Client: The site on my target, the CcgAII protein from Betaproteobacteria, mixes aromatic and aliphatic side chains with charged ones. How does a nanobody cover the greasy parts while giving the polar groups partners?

The target sequence: MNVEHEGFQESRWGDMCVSMAAEATRRCAQSYDLYVQMFSELVDLKVGGLPADIRARAIARAERWDYLSAEGRAKVQQELADGGYCSHGLDRACCPVGCGDQ

The starting nanobody: QVQLQESGGGLVQPGGSLRLSCAASGRTFGLGVMGWFRQAPGKGREFVASIGGYSRYTDYTDSVKGRFTISRDNAKNTMYLQMNNLKPEDTATYYCARLSFPPEEITEESVDHWGQGTQVTVSS

Predicted starting complex, target first:
Amino acid sequence: MNVEHEGFQESRWGDMCVSMAAEATRRCAQSYDLYVQMFSELVDLKVGGLPADIRARAIARAERWDYLSAEGRAKVQQELADGGYCSHGLDRACCPVGCGDQ
Amino acid sequence: QVQLQESGGGLVQPGGSLRLSCAASGRTFGLGVMGWFRQAPGKGREFVASIGGYSRYTDYTDSVKGRFTISRDNAKNTMYLQMNNLKPEDTATYYCARLSFPPEEITEESVDHWGQGTQVTVSS
């Protein structure tokens, strides 16, 4: 029997997104691009076992916290590299982990 | 470092329309969530609208829903606010803002870069 979970865990999922966003914010070293990567990876882990329709709804909700799919994140990383930025969204010469020695 | 410059303000009659622009210069990747705030004379700055960096999720204060539309063009590093059906209470200085991260509730304290402001006057 297919049961629609329209309101399944919407409030709980929202609370989880807030928590994951707070974790990503603490870890992103003030980099917006790193925040997006960390938050989105946390979301992907949480939704990986859900049925496809429920997973799509959870992901759509997560967009309120600027979720980006793995494919979208890969495109952003390619665009950063093409523009001379490191994976942290910084000028390579200014990156704290030395991305700009090239 | 990013610099934000608003344009498009002016004097308009009630019911009229204006389109504000916010051009970003300097680093253009990773601008993040951007938005508009406004400040009427003698009042604090209040949130008007925001738009996500990659998700394009939008949010609006209740008084402008249905009348204002926020958008952005990342290729031009420009954010827009289309303001339709303007009312005298929309009169304010409008500020472009960049937010560090998308907080659940966007406030003046969430802003890490401000533009210089553009005046919108809706006069009878």

Consultant: That is the balance to weigh in each edit. Structures and binding effects here are computed rather than measured, so they may be mistaken. Numbering is sequential along each chain, not by an antibody scheme. Each mutant is compared with the working design, initially your starting nanobody.

Client: Does E104Y, in CDR3, tend to improve or spoil binding?

Consultant: It is predicted to do neither. The glutamate only grazes target V18, whereas tyrosine lies against target A21 and W65. Binder P103 gains contact with target Y35, but binder P102 loses Y35 and W65, so the changes may cancel.

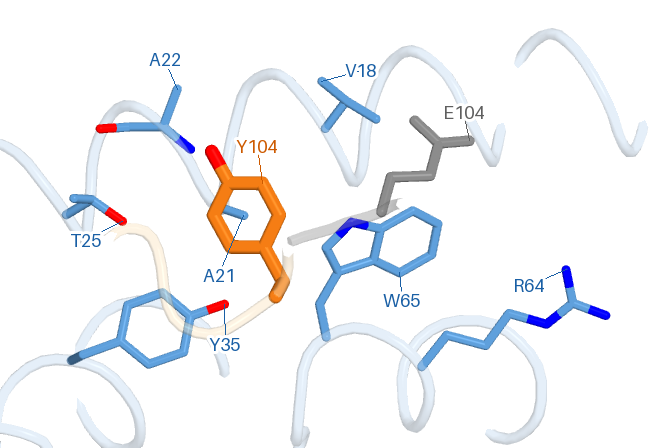
E104Y near target V18, A21 and W65, with the old binder laid onto the new pose, the old side chain gray, the new one orange and target residues blue. Throughout, dashed lines are the polar contacts of just the one model drawn; the text goes by what most predictions agree on, which may be fewer bonds.

Client: Does Y57A, in CDR2, favour or disfavour binding?

Consultant: It disfavours predicted binding. The tyrosine rests against target E63 and R64 and hydrogen-bonds to R64. With alanine no reliable pose emerges, plausibly because a methyl group cannot cover those long side chains.

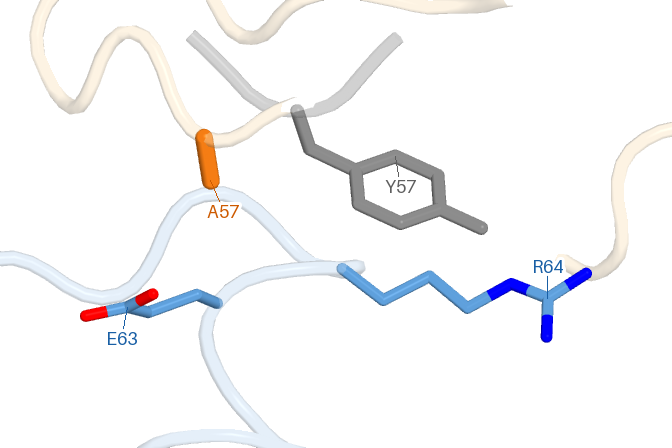
Y57A with target E63 and R64.

Client: Does binding get worse or better with Y54K?

Consultant: Most likely neither, as modelled. This CDR2 tyrosine sits among target Y32, V36, L68 and V76 and hydrogen-bonds to target D33. Lysine gives up L68 and V76 but forms a salt bridge with D33 and a backbone hydrogen bond to Y32, which may compensate.

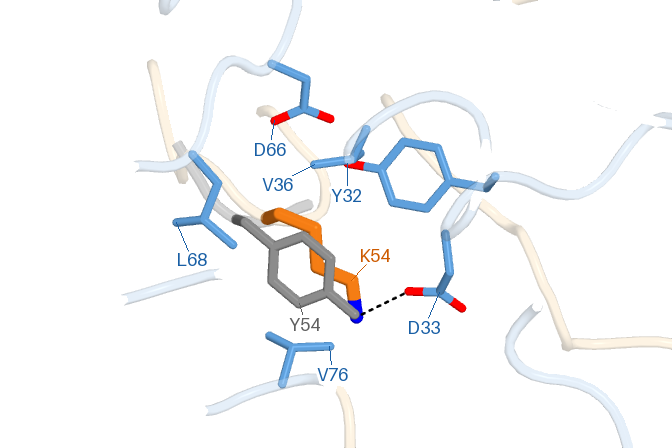
Y54K with target Y32, D33, V36, L68 and V76.

Client: What does G53P tend to do?

Consultant: It is predicted to spoil binding badly. The backbone of this CDR2 glycine hydrogen-bonds to target D66, and the mutant finds no convincing pose. Proline lacks an amide hydrogen and restricts the backbone, either of which could disrupt that arrangement.

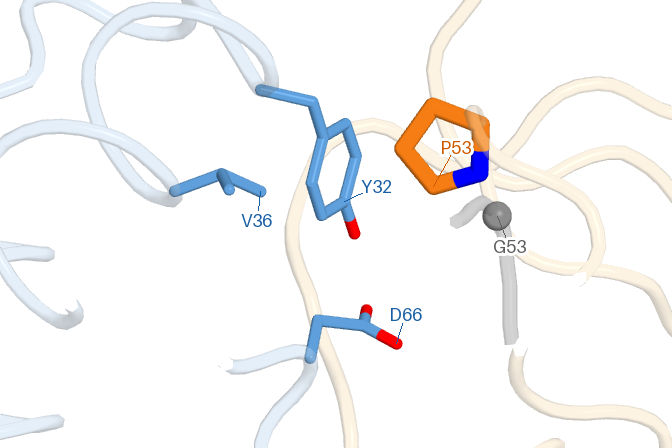
G53P with target Y32, V36 and D66.

Client: Is Y57H favourable or unfavourable?

Consultant: Neither, in the predictions. Histidine still leans on target R64, though the hydrogen bond and the E63 contact go. Set beside alanine, this suggests that a ring against R64 matters more than the hydroxyl.

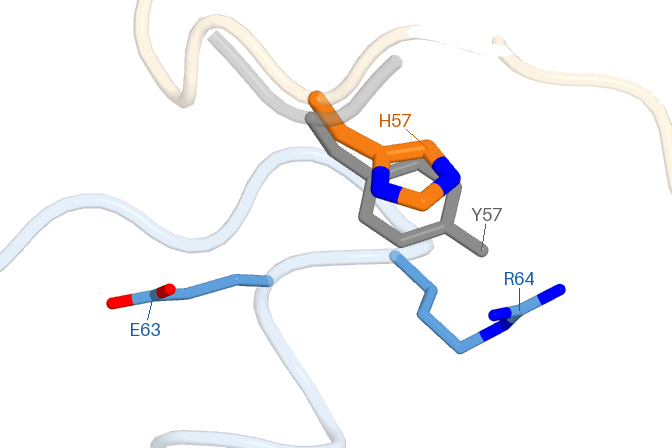
Y57H with target E63 and R64.

Client: Worse or better with E104W?

Consultant: The expected binding is about the same. Tryptophan, like tyrosine, reaches target A21 and W65. Meanwhile binder P102 loses W65 and binder S55 loses its packing against target E63, so this looks like another exchange of contacts.

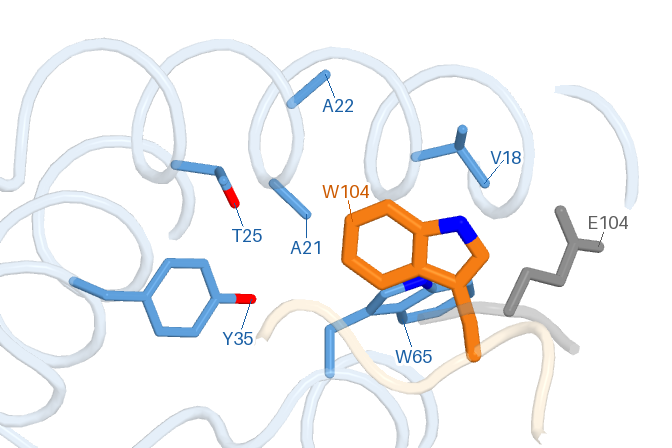
E104W with target V18, A21 and W65.

Client: Does F101H improve or spoil things?

Consultant: It seems to do neither to predicted binding. This CDR3 phenylalanine touches target T25, C28, Q30, Y32 and Y35. Histidine keeps T25 and Y35 and adds A29 while losing the rest, so a smaller, more polar ring apparently suffices.

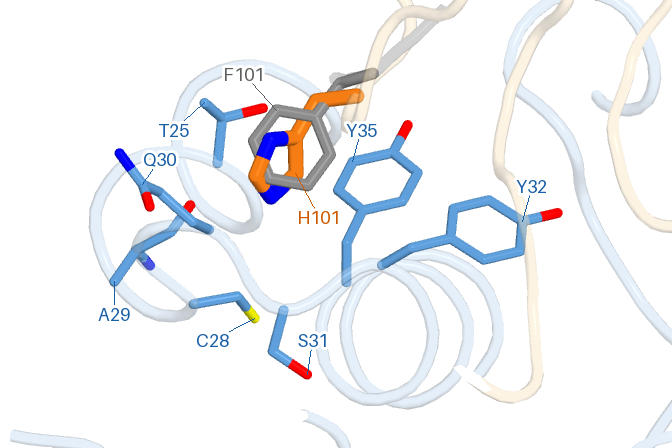
F101H with target T25, C28, A29, Q30, Y32 and Y35.

Client: Does T28S, in CDR1, favour binding or disfavour it?

Consultant: Computationally, it does neither. Threonine brushes target Y85 and serine brushes target G89, so the lost methyl group probably has little to do at this edge.

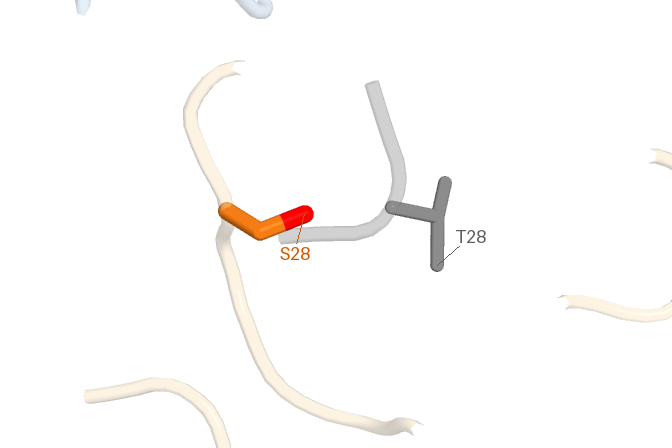
T28S, with the old binder laid onto the new pose and no target residue close enough to draw.

Client: Is binding worse or better with G53H?

Consultant: Most likely neither, by prediction. Histidine keeps the backbone bond to target D66 and meets target Y32. The pose shifts, bringing binder R56 against target L68. However, binder Y54 loses Y32 and its backbone bond to D66, and binder S55 loses its bond to the backbone of target E63, perhaps offsetting the gains.

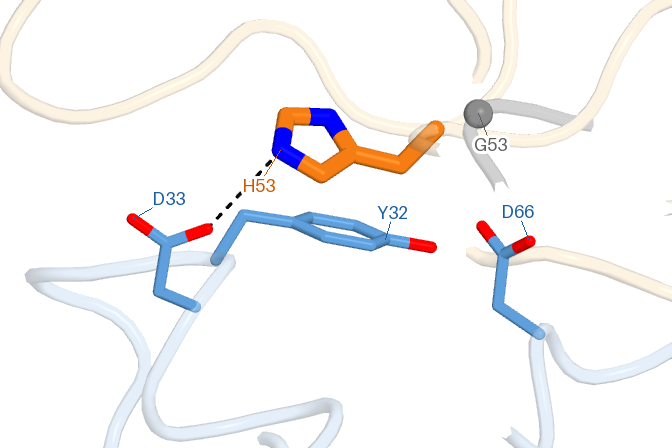
G53H with target Y32, D33 and D66.

Client: Which way does E104M tend?

Consultant: Neither way, as computed. Methionine makes no lasting contact with the target, and binder P102 again loses target W65. This position seems indifferent to whether its side chain is acidic, aromatic or aliphatic.

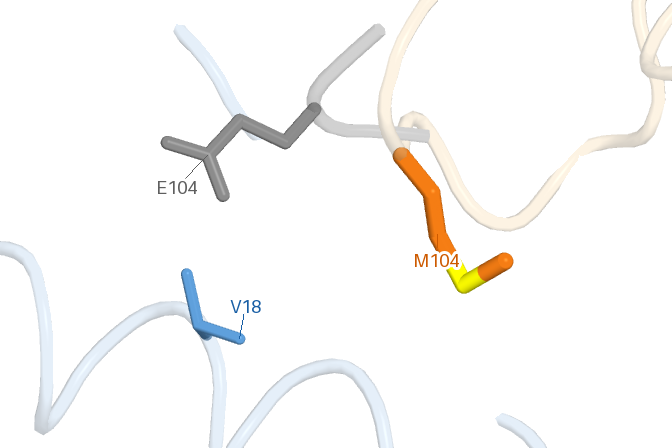
E104M with target V18.

Client: Does Y54R favour or disfavour binding?

Consultant: It is expected to do neither. Arginine retains the tyrosine's contacts with target Y32, V36, L68 and V76, and forms a salt bridge with target D33. Like lysine, it offers a long hydrocarbon stem and a polar tip, evidently a fair substitute.

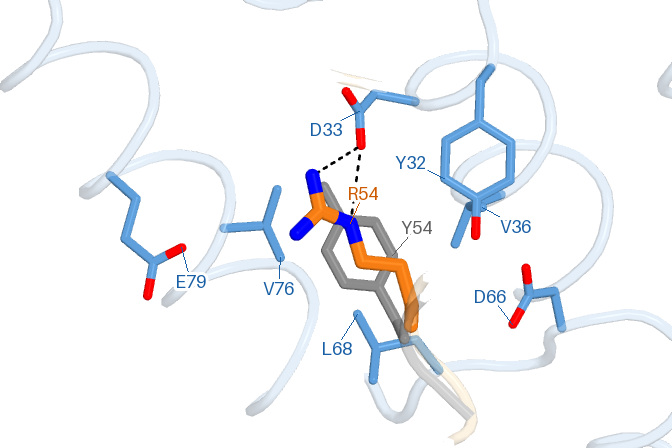
Y54R with target Y32, D33, V36, L68 and V76.

Client: Worse or better with G53R?

Consultant: Better, the predictions say, so this becomes the working design. Arginine keeps the backbone bond to target D66 and rests against target Y32, while binder Y54 and S55 lose the same contacts as with histidine. One difference is a new salt bridge from binder R56 to target E63, so the benefit may be indirect.

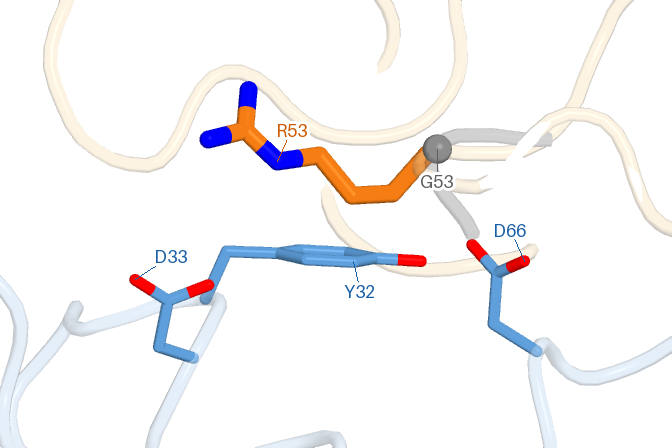
G53R with target Y32, D33 and D66.

Client: Does P102M tend to improve or spoil that design?

Consultant: It spoils predicted binding severely. The CDR3 proline nestles among target Y32, Y35 and W65, whereas methionine keeps only Y35 and touches target D66. Losing W65 is harmless in the mutants at binder position 104, so I suspect proline's compact fit or its stiffening of the loop matters more.

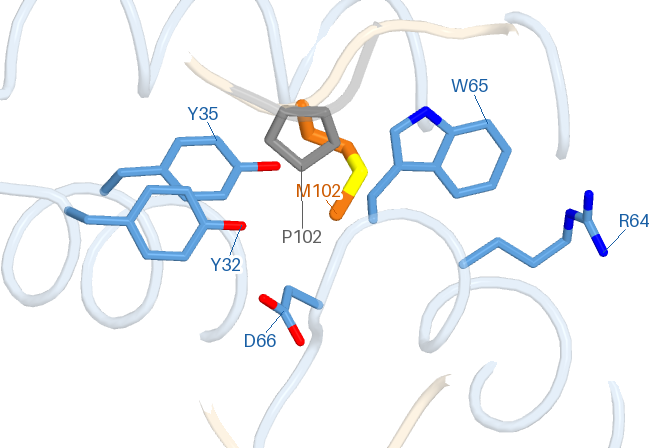
P102M with target Y32, Y35, W65 and D66.

Client: Is E108A favourable or unfavourable?

Consultant: Neither, as modelled. This CDR3 position has no persistent target contact as glutamate or alanine, so its charge seems unimportant.

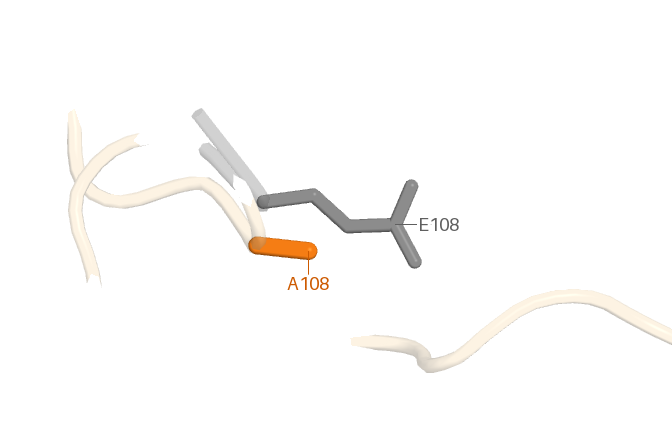
E108A, with no target residue close enough to draw.

Client: Does binding get worse or better with Y54G?

Consultant: Much worse, by prediction, and no dependable pose results. In the working design, the tyrosine hydrogen-bonds to target D33 and covers target V36, L68 and V76. Glycine has no side chain for either job, which could explain why it fares so differently from lysine and arginine.

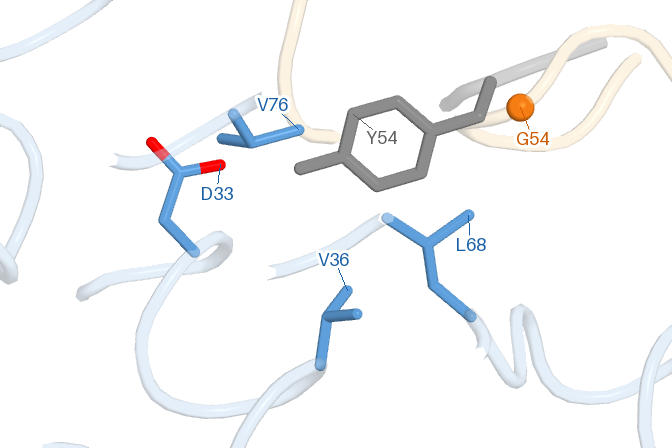
Y54G laid onto the earlier design's pose, with target D33, V36, L68 and V76.

Client: What does G52M, in CDR2, tend to do?

Consultant: It improves predicted binding greatly and joins G53R in the working design. Glycine hardly reaches target D66, while methionine lies against both R64 and D66, probably filling vacant space. Binder Y54 also regains target Y32 and its backbone bond to D66, and settles against target D33. The salt bridge from binder R56 to target E63 disappears, yet the design comes out well ahead.

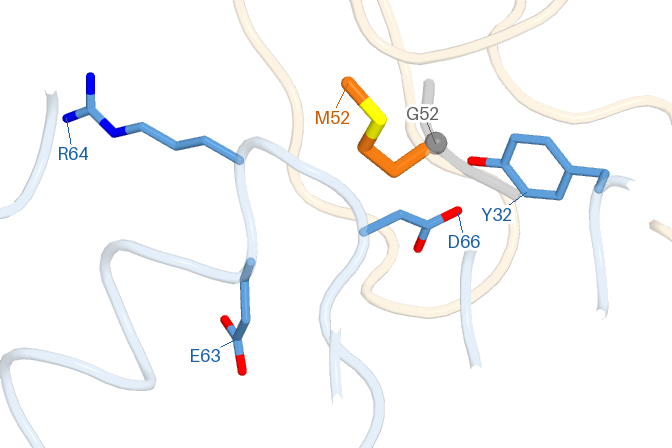
G52M with target Y32, E63, R64 and D66.

Client: Does R53A favour or disfavour binding?

Consultant: It does neither in the predictions, so arginine stays. Alanine preserves both the contact with target Y32 and the backbone bond to target D66. With binder M52 present, arginine's length and charge appear dispensable.

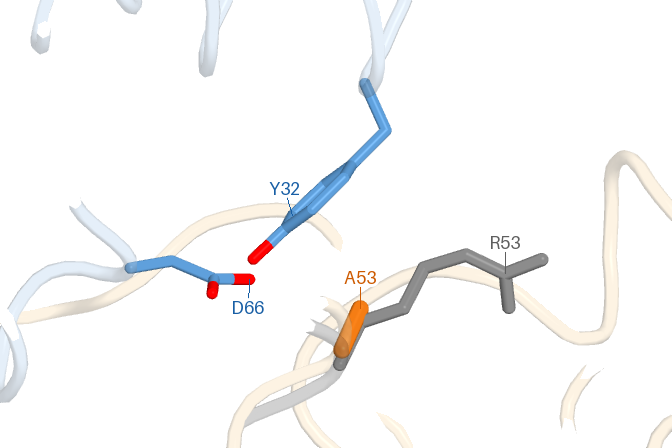
R53A with target Y32 and D66.

Client: Worse or better with G30N, in CDR1?

Consultant: Most likely neither, as computed, so it is not carried forward. Glycine just skims target Y32, while asparagine hydrogen-bonds to the backbone of target Q30 and Y32. The contacts don't explain why this brings no gain.

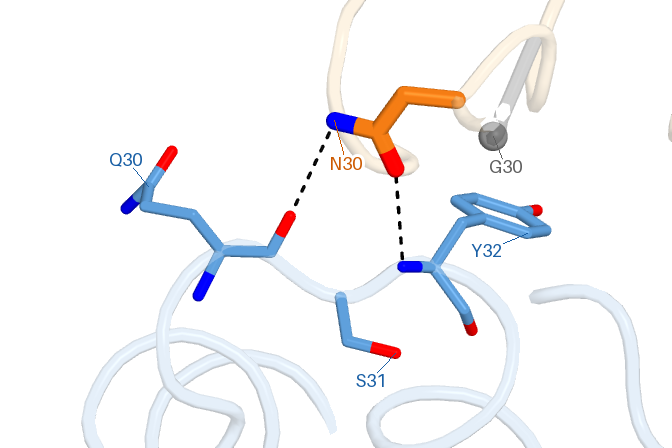
G30N with target Q30, S31 and Y32.

Client: Which design is best overall, then?

Consultant: G52M+G53R, predicted to bind far better than the start, with a confidently modelled interface.

Its sequence: QVQLQESGGGLVQPGGSLRLSCAASGRTFGLGVMGWFRQAPGKGREFVASIMRYSRYTDYTDSVKGRFTISRDNAKNTMYLQMNNLKPEDTATYYCARLSFPPEEITEESVDHWGQGTQVTVSS

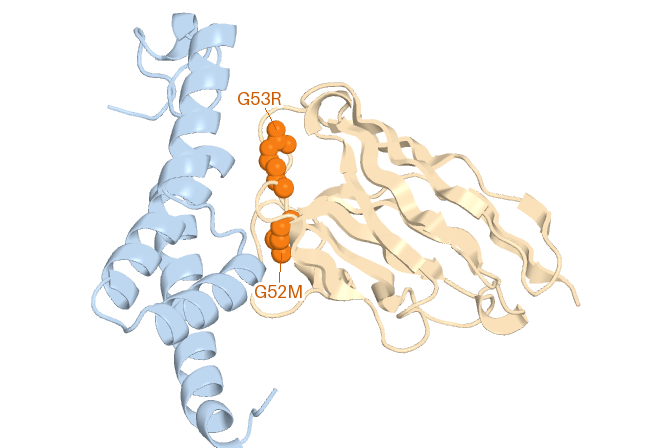
The whole final complex, with the target pale blue, the binder pale orange and the side chains changed from the start as orange spheres.

Client: And what does this target want from a binder?

Consultant: The predictions favour a CDR2 that fits closely around target D66, hydrogen-bonding to it through the backbone of binder positions 53 to 55 and through S55's side chain. They favour methionine at binder 52, against target R64 and D66. At 53, arginine improves on glycine, though alanine does as well once M52 is present. Position 54 suits a long side chain with a polar tip, such as tyrosine, arginine or lysine, covering target V36 and pairing with D33. Position 57 suits a ring, tyrosine or histidine, against target R64.

In CDR3, they favour phenylalanine or histidine at binder 101, against target T25 and Y35, and proline at 102 among the target's aromatic rings. The edits at binder 28, 30, 104 and 108 make little predicted difference, even when they add contacts. What the predictions warn against is proline at 53, stripping the side chain from 54 or 57, and exchanging the proline at 102 for a flexible methionine.